# Designing a nanobody against a DUF1292 domain-containing protein

The target is a DUF1292 domain-containing protein from an unclassified Ammoniphilus.

Target sequence: MLIAQKQYEKMAEGGSRRLFDFEGYRLLDAVDSEDHQSYILIDYDEDHFHSITLKEAYGLVAIYLSVQNGDVFEQTILDAIEQVIEKKTT

Starting nanobody, with sequential numbering: QVKLQESGGGLVQPGGSLRLSCASSVPVSSIFMIGWYRQAPGKQRELVAGISNKGSTGYADSVKGRFTISRDDAKNTVFLQMNSLTTEDTAVYYCNALRYEGDDWNHYWGQGTQVTVSS

Every structure and binding outcome here is computed, and none is measured.

## 1. Tyr59Phe/Asp103Asn

The binder's Tyr59 grazes target Phe73, while its Asp103, in CDR3, hydrogen-bonds to Thr53 and rests against Lys55 and the like-charged Glu56. What happens without the hydroxyl and the charge?

Prediction: A large loss against the starting design, which remains the current lead. No reliable binding pose emerges, so neither change can be singled out.

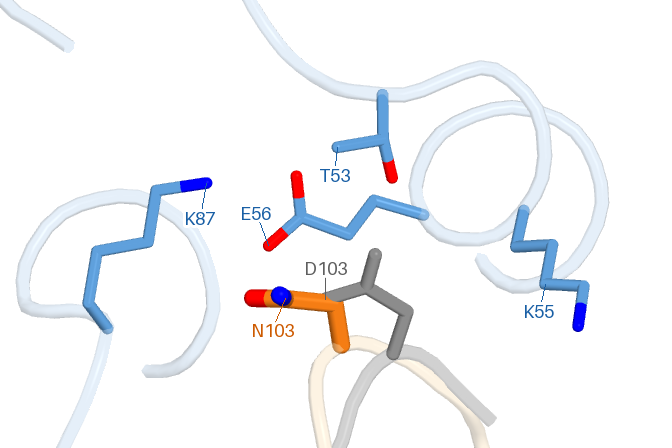
Asp103Asn beside target Thr53, Lys55 and Glu56, with the old side chain gray, the new one orange and target residues blue. Each close-up shows one of several predicted models, with close polar atoms joined by dashes; a bond that most other predictions lack is treated as absent in the text.

## 2. Ser52Lys/Leu98Val/Trp105Ser

Binder Ser52 hydrogen-bonds to target Asp79, Leu98 brushes Ile63, and Trp105 covers Gly59, Ile63, Ala80 and Gln83. How does one longer side chain fare alongside two smaller ones?

Prediction: The calculation strongly disfavors this candidate and cannot place it confidently. Serine may leave the largely nonpolar patch beneath tryptophan uncovered.

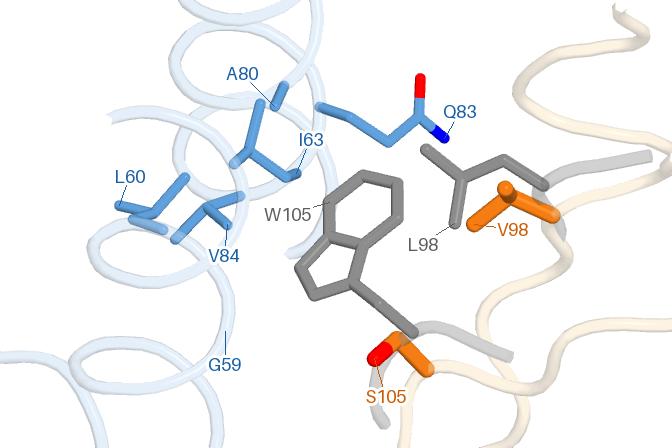
Trp105Ser and Leu98Val near target Gly59, Ile63 and Ala80.

## 3. Ser56Arg/Tyr59Trp/Tyr100Phe

Binder Ser56 hydrogen-bonds to target Asp79, and Tyr59 skims Phe73. Tyr100 lies against Gln83 and Val84 and hydrogen-bonds to Glu56. Are these three hydroxyls dispensable?

Prediction: The candidate scores far below the current lead, with no dependable pose. Lost hydrogen bonds or added CDR2 bulk could be responsible.

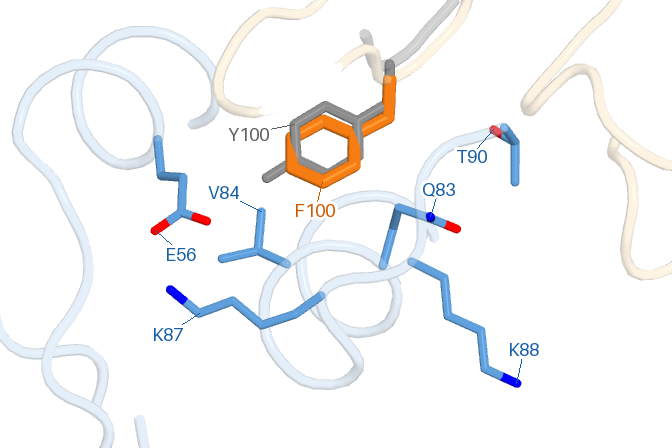
Tyr100Phe among target Glu56, Gln83 and Val84.

## 4. Arg99Leu/Trp105Phe

In the binder's CDR3, Arg99 has no lasting contact, while Trp105 sits on target Gly59, Ile63, Ala80 and Gln83. What do leucine and a smaller ring bring?

Prediction: A gain, and this candidate becomes the current lead. Phe105 gives up Gln83 but adds Leu60 and Val84, and Leu99 just reaches Thr90. The compact ring probably suits the nonpolar surface between the target's helices, though either change may contribute.

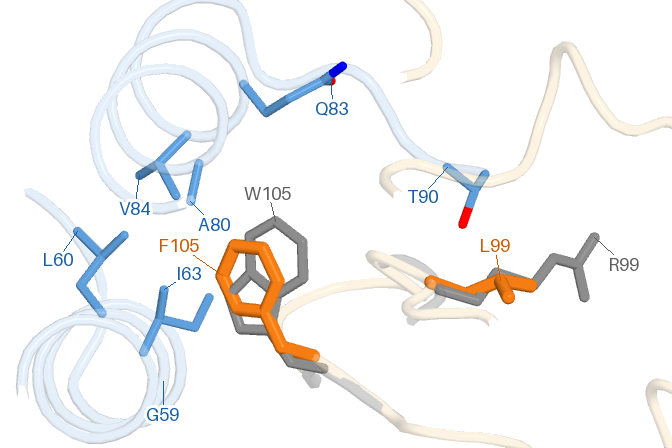
Trp105Phe and Arg99Leu with target Leu60, Ile63, Val84 and Thr90.

## 5. Asp103Ser/Asp104Tyr

In the current lead, Asp103 hydrogen-bonds to target Thr53 and forms a salt bridge with Lys87, while Asp104 pairs with Lys55. Can neutral residues stand in?

Prediction: The modelled interaction gets much weaker. Ser103 still touches Lys55 and Glu56, but Tyr104 finds no steady partner, and Phe105 loses Leu60. The hydrogen bond and both salt bridges disappear, suggesting that these lysines favor acidic neighbors.

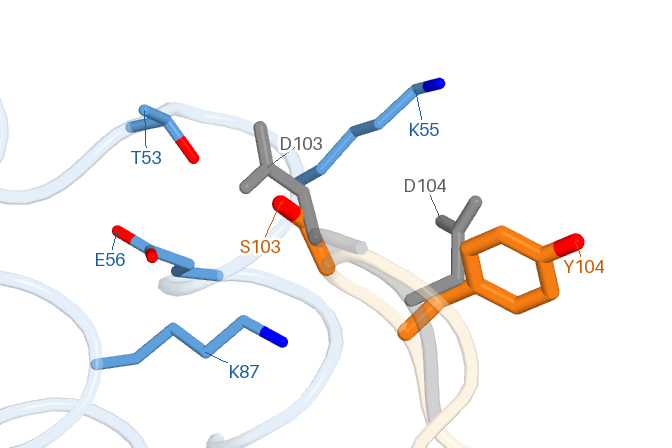
Asp103Ser and Asp104Tyr near target Thr53, Lys55 and Lys87.

## 6. Ser30His/Ser52Arg/Tyr100Arg

Binder Ser30 rests on target Thr90, and Ser52 now only grazes Asp79. Tyr100 hydrogen-bonds to Glu56 and Thr90 and contacts Gln83, Val84 and Lys88. Will arginines suit the nearby acids?

Prediction: A large loss, with no trustworthy pose. Opposite charge may not compensate for crowding at binder position 52 or for removing the ring at 100.

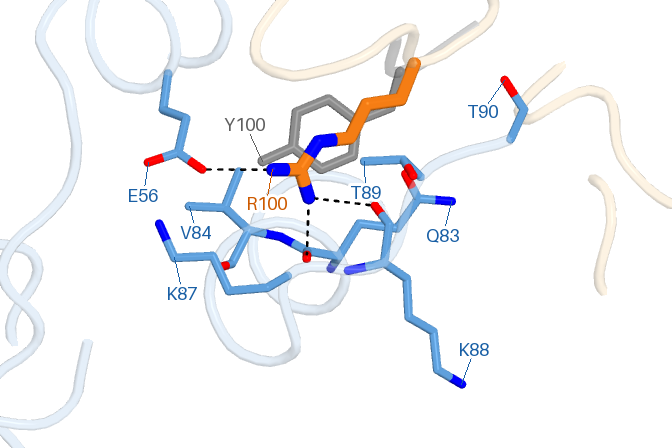
Tyr100Arg beside target Glu56, Gln83, Val84 and Lys88.

## 7. Gly58Thr/Phe105Leu

Binder Gly58 lightly touches target Phe73, and Phe105 spans Gly59, Leu60, Ile63, Ala80 and Val84. How do two branched side chains compare?

Prediction: This candidate falls far below the current lead and has no convincing pose. Leucine may cover too little surface, or threonine may disturb a backbone that suits glycine.

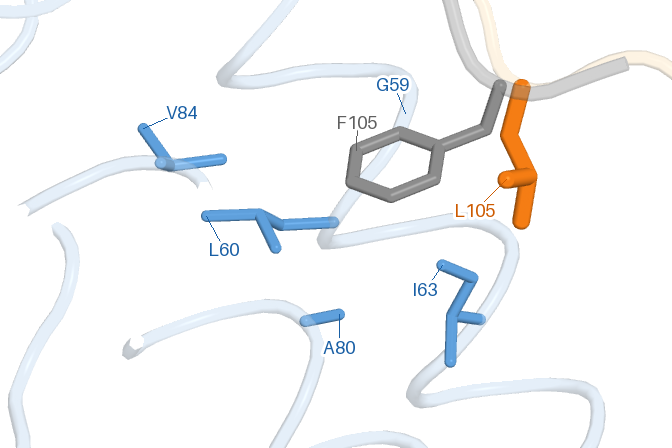
Phe105Leu, overlaid on the current lead's pose, near target Leu60, Ile63 and Val84.

## 8. Ser52Asn/Asn53Arg/Asp104Glu

In the binder's CDR2, Ser52 and Asn53 barely reach target Asp79 and Gln83, respectively. Asp104 forms a salt bridge with Lys55. What follows from lengthening all three?

Prediction: The modelled interaction gets stronger, and all three changes enter the current lead. Asn52 hydrogen-bonds to Asp79, Glu104 keeps the salt bridge while also packing against Lys55, and Arg53 only brushes Gln83. Extra reach with compatible polarity is a plausible explanation.

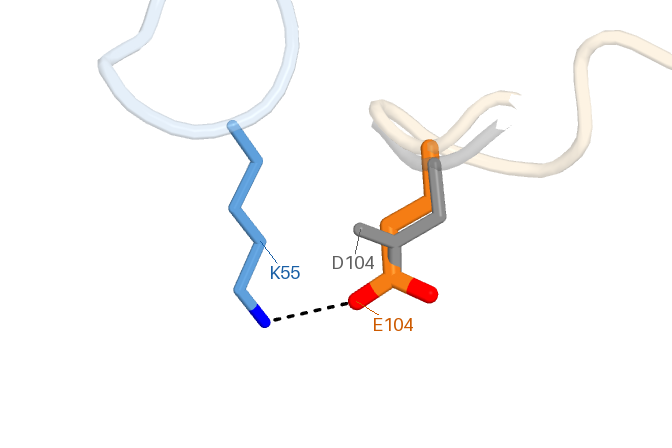
Asp104Glu beside target Lys55.

## 9. Gly50Tyr/Arg53Tyr

Binder Gly50 and Arg53 make only glancing contact with target Phe73 and Gln83, respectively. What if both become aromatic?

Prediction: The calculation disfavors the pair. Tyr50 settles against Phe73 and Tyr53 against Gln83, but binder Met33 loses its contact with Thr76. The rings may shift the nanobody, and removing a positive charge near Glu82 and Glu86 may also cost something.

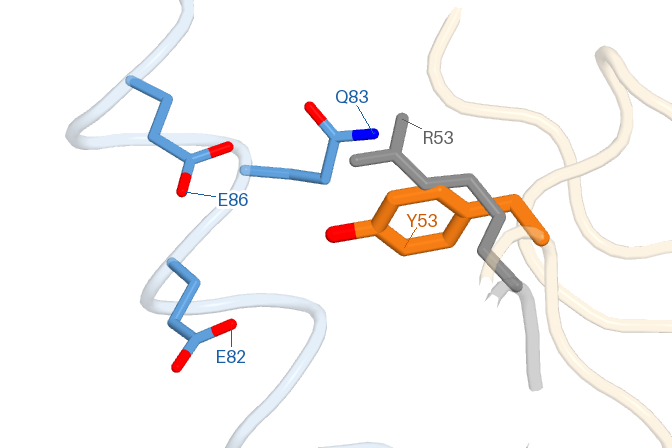
Arg53Tyr near target Glu82, Gln83 and Glu86.

## 10. Met33Leu/Gly50Arg/Arg53Tyr

Binder Met33, in CDR1, rests on target Thr76, while Gly50 skims Phe73 and Arg53 skims Gln83. How does Tyr53 fare in this company?

Prediction: A large loss. Arg50 contacts Val72 and Phe73, and Tyr53 lies on Gln83 and hydrogen-bonds to Glu82, but Leu33 hardly reaches Thr76. Placing a charge against nonpolar residues may outweigh the added contacts.

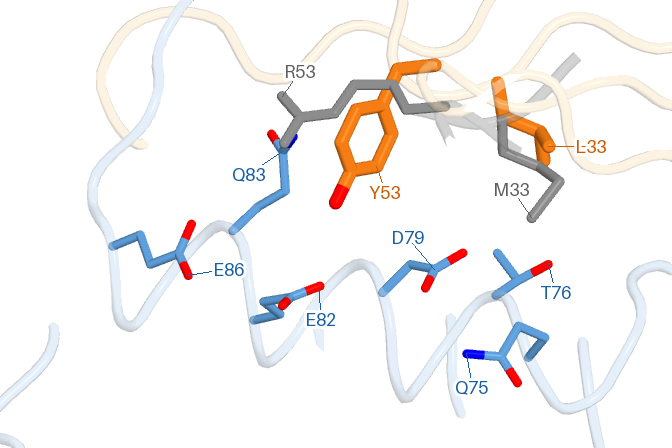
Arg53Tyr and Met33Leu with target Thr76, Glu82 and Gln83.

## 11. Asn52Leu/Lys54Arg/Glu104Asp

Binder Asn52 hydrogen-bonds to target Asp79, Lys54 pairs with Glu82, and Glu104 packs and pairs with Lys55. What if both charges stay but the amide goes?

Prediction: The candidate scores below the current lead. Arg54 bridges to both Glu82 and Glu86, Asp104 keeps only its salt bridge, and binder Met33 gains Val72. Leu52 lies against Gln75 and Thr76, and its inability to hydrogen-bond with Asp79 is one likely cost.

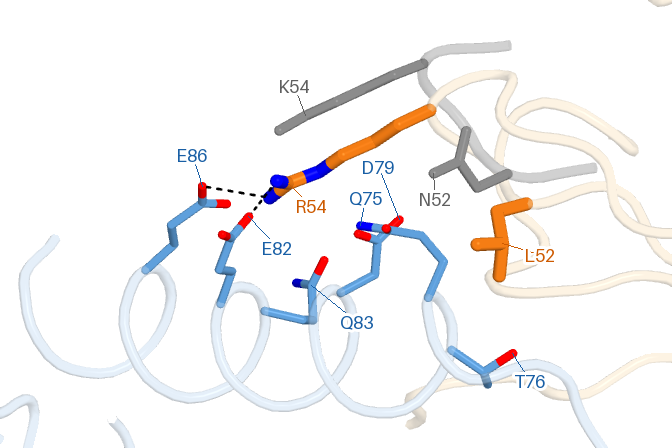
Asn52Leu and Lys54Arg near target Thr76, Asp79, Glu82 and Glu86.

## 12. Met33Arg/His107Phe

Binder Met33 contacts target Thr76, and His107, in CDR3, has no steady partner. What do a charge and a nonpolar ring do here?

Prediction: The modelled interaction weakens. Arg33 stays on Thr76 without forming a salt bridge, Phe107 grazes Val72, and binder Tyr100 stops packing against Glu56. An unpaired charge at the interface may be the penalty.

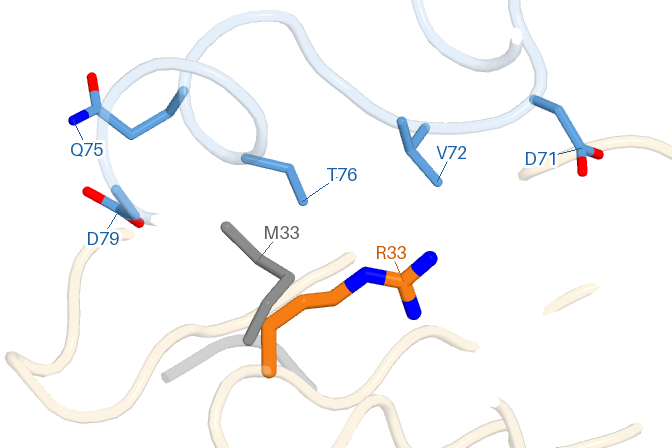
Met33Arg among target Asp71, Thr76 and Asp79.

## 13. Phe32Leu/Tyr59Met

Binder Phe32, in CDR1, lies across target Asp79, Ala80 and Gln83, while Tyr59 brushes Phe73. Does either position need its ring?

Prediction: The calculation favors this candidate, which takes over as the current lead. Leu32 and Met59 touch the same residues as their predecessors, so the contacts leave the gain unexplained.

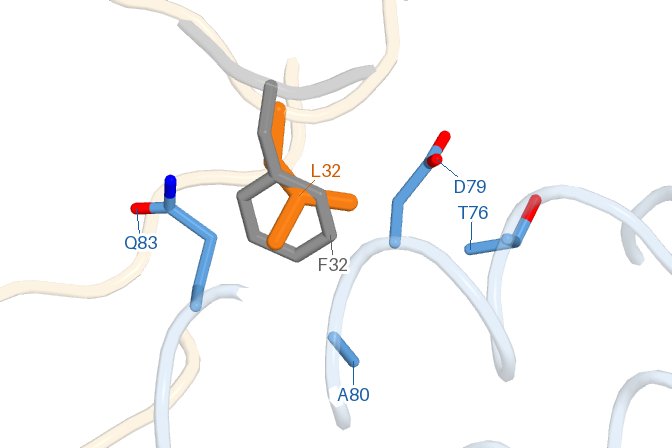
Phe32Leu against target Asp79, Ala80 and Gln83.

## 14. Gly50Phe/Asn52Thr

Binder Gly50 barely meets target Phe73, and Asn52 both packs against and hydrogen-bonds to Asp79. How do a ring and a shorter donor perform?

Prediction: A large loss. Phe50 contacts Phe73 and Gln75, and Thr52 retains only the hydrogen bond. CDR3 gains contacts with target Lys88, Thr89 and Thr90, but binder Gly102 loses its backbone hydrogen bond to Lys87. Bulk at position 50 may displace the binder.

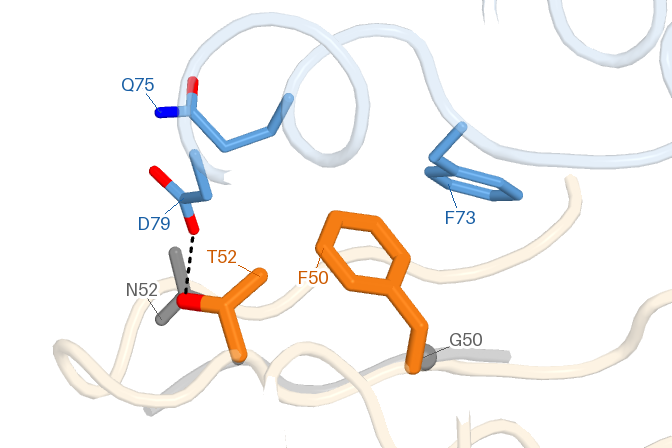
Asn52Thr and Gly50Phe with target Phe73, Gln75 and Asp79.

## 15. Gly50Ile/Tyr100Asp/Phe105Met

Binder Gly50 skims target Phe73. Tyr100 hydrogen-bonds to Glu56 and lies along Gln83, Val84 and Lys87, while Phe105 covers the nonpolar patch. Can CDR3 manage without these two rings?

Prediction: The candidate scores far below the current lead, and its placement is uncertain. Asp100 could repel Glu56, and losing both rings probably sacrifices packing.

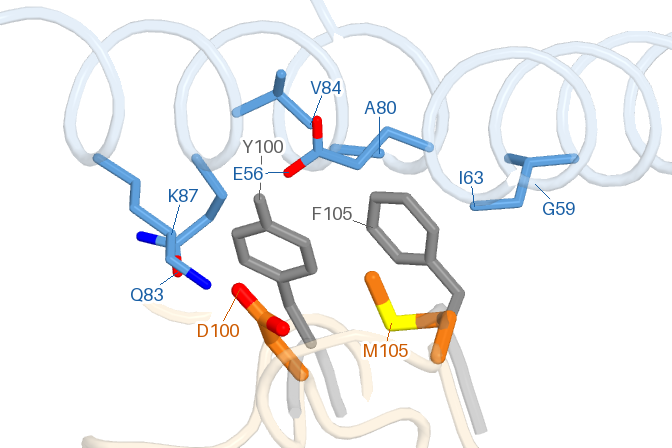
Phe105Met and Tyr100Asp, overlaid on the current lead's pose, near target Glu56, Ile63 and Val84.

## 16. Gly50Asn/Leu98Val/Asp103Trp

Binder Gly50 grazes target Phe73, and Leu98 grazes Ile63 and Thr76. Asp103 touches Lys55 and hydrogen-bonds to Thr53 and, backbone to backbone, Glu56. What does tryptophan offer in its place?

Prediction: The calculation strongly disfavors the combination and finds no reliable pose. Tryptophan may fit this polar site poorly, although the other changes cloud the cause.

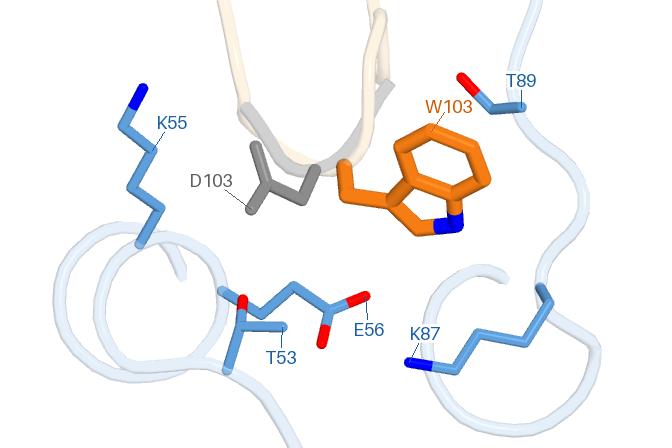
Asp103Trp beside target Thr53, Lys55 and Glu56.

## 17. Lys54Tyr/Phe105Leu

Binder Lys54 pairs with target Glu82, and Phe105 contacts Gly59, Leu60, Ile63, Ala80 and Val84. What if CDR2 gains a ring as CDR3 loses one?

Prediction: The modelled interaction becomes much weaker. Tyr54 rests on Asp79 with no salt bridge, and Leu105 keeps only Gly59 and Ile63. Binder Tyr100 trades its earlier Glu56 and Gln83 contacts for hydrogen bonds to the backbone of Glu56 and Leu60. Leucine seems too small to fill the site.

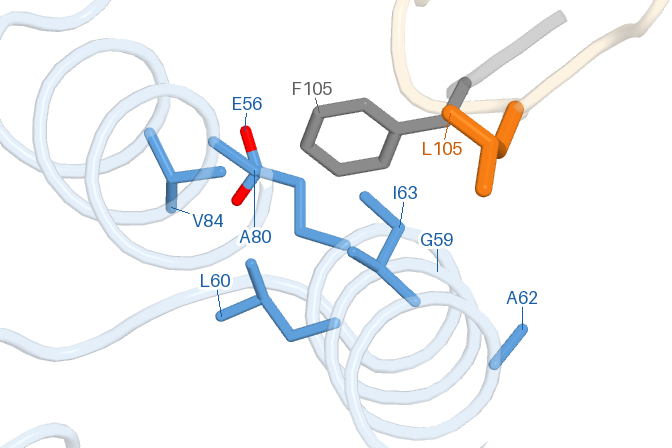
Phe105Leu among target Gly59, Leu60, Ile63 and Val84.

## 18. Leu32Phe/Phe105Tyr

Binder Leu32 lies on target Asp79, Ala80 and Gln83, and Phe105 occupies the patch including Leu60 and Val84. What comes of restoring one ring and adding a hydroxyl to the other?

Prediction: A large loss. Phe32 misses Gln83, while Tyr105 hydrogen-bonds to the Ala80 backbone but loses Leu60 and Val84. Binder Asp103 also approaches the like-charged Glu56. Since earlier leads tolerate Phe32, the hydroxyl is the likelier cause.

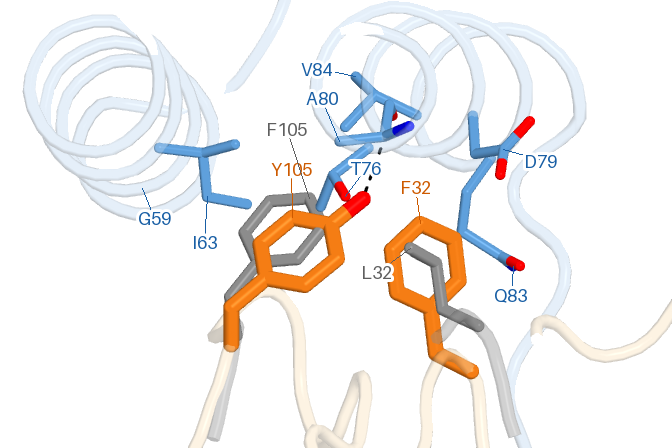
Phe105Tyr and Leu32Phe near target Ile63, Ala80, Gln83 and Val84.

## What the predictions favor

The best design is candidate 13, carrying Phe32Leu/Ser52Asn/Asn53Arg/Tyr59Met/Arg99Leu/Asp104Glu/Trp105Phe. It scores far above the start, with a confidently modelled interface.

Final sequence: QVKLQESGGGLVQPGGSLRLSCASSVPVSSILMIGWYRQAPGKQRELVAGINRKGSTGMADSVKGRFTISRDDAKNTVFLQMNSLTTEDTAVYYCNALLYEGDEFNHYWGQGTQVTVSS

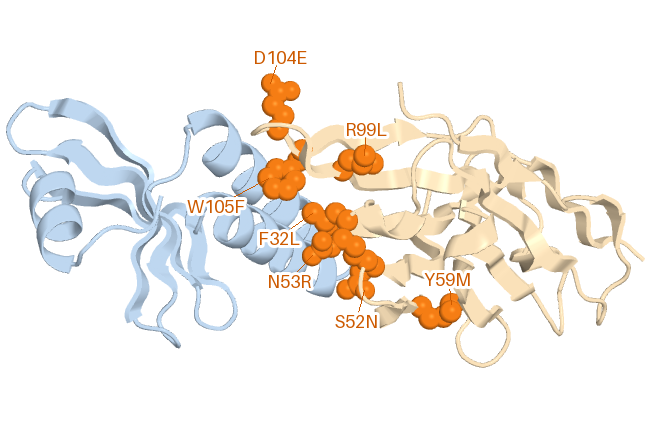
The final complex, with the target pale blue, the binder pale orange and the changed side chains as orange spheres.

The predictions favor a nonpolar center: binder Phe105 over target Gly59, Leu60, Ile63, Ala80 and Val84, with Tyr100 alongside hydrogen-bonding to Glu56. Binder Leu32 covers Asp79, Ala80 and Gln83, and Met33 rests on Thr76. In the framework, Tyr37 hydrogen-bonds to the target's Asp71 backbone, and Leu47 lies on Val72 and Phe73.

Around this center, they favor complementary polar groups. Binder Asn52 hydrogen-bonds to target Asp79, while Arg53 and Lys54 pair with Glu86 and Glu82, respectively. Acidic residues suit binder positions 103 and 104, facing target Thr53 and Lys55.

The disfavored candidates suggest avoiding any side chain in place of binder Gly50, long or nonpolar residues at 52, replacements for Met33, Tyr100 or Asp103, and nonaromatic or hydroxyl-bearing residues at 105. Because every candidate combines changes, these preferences remain inferences.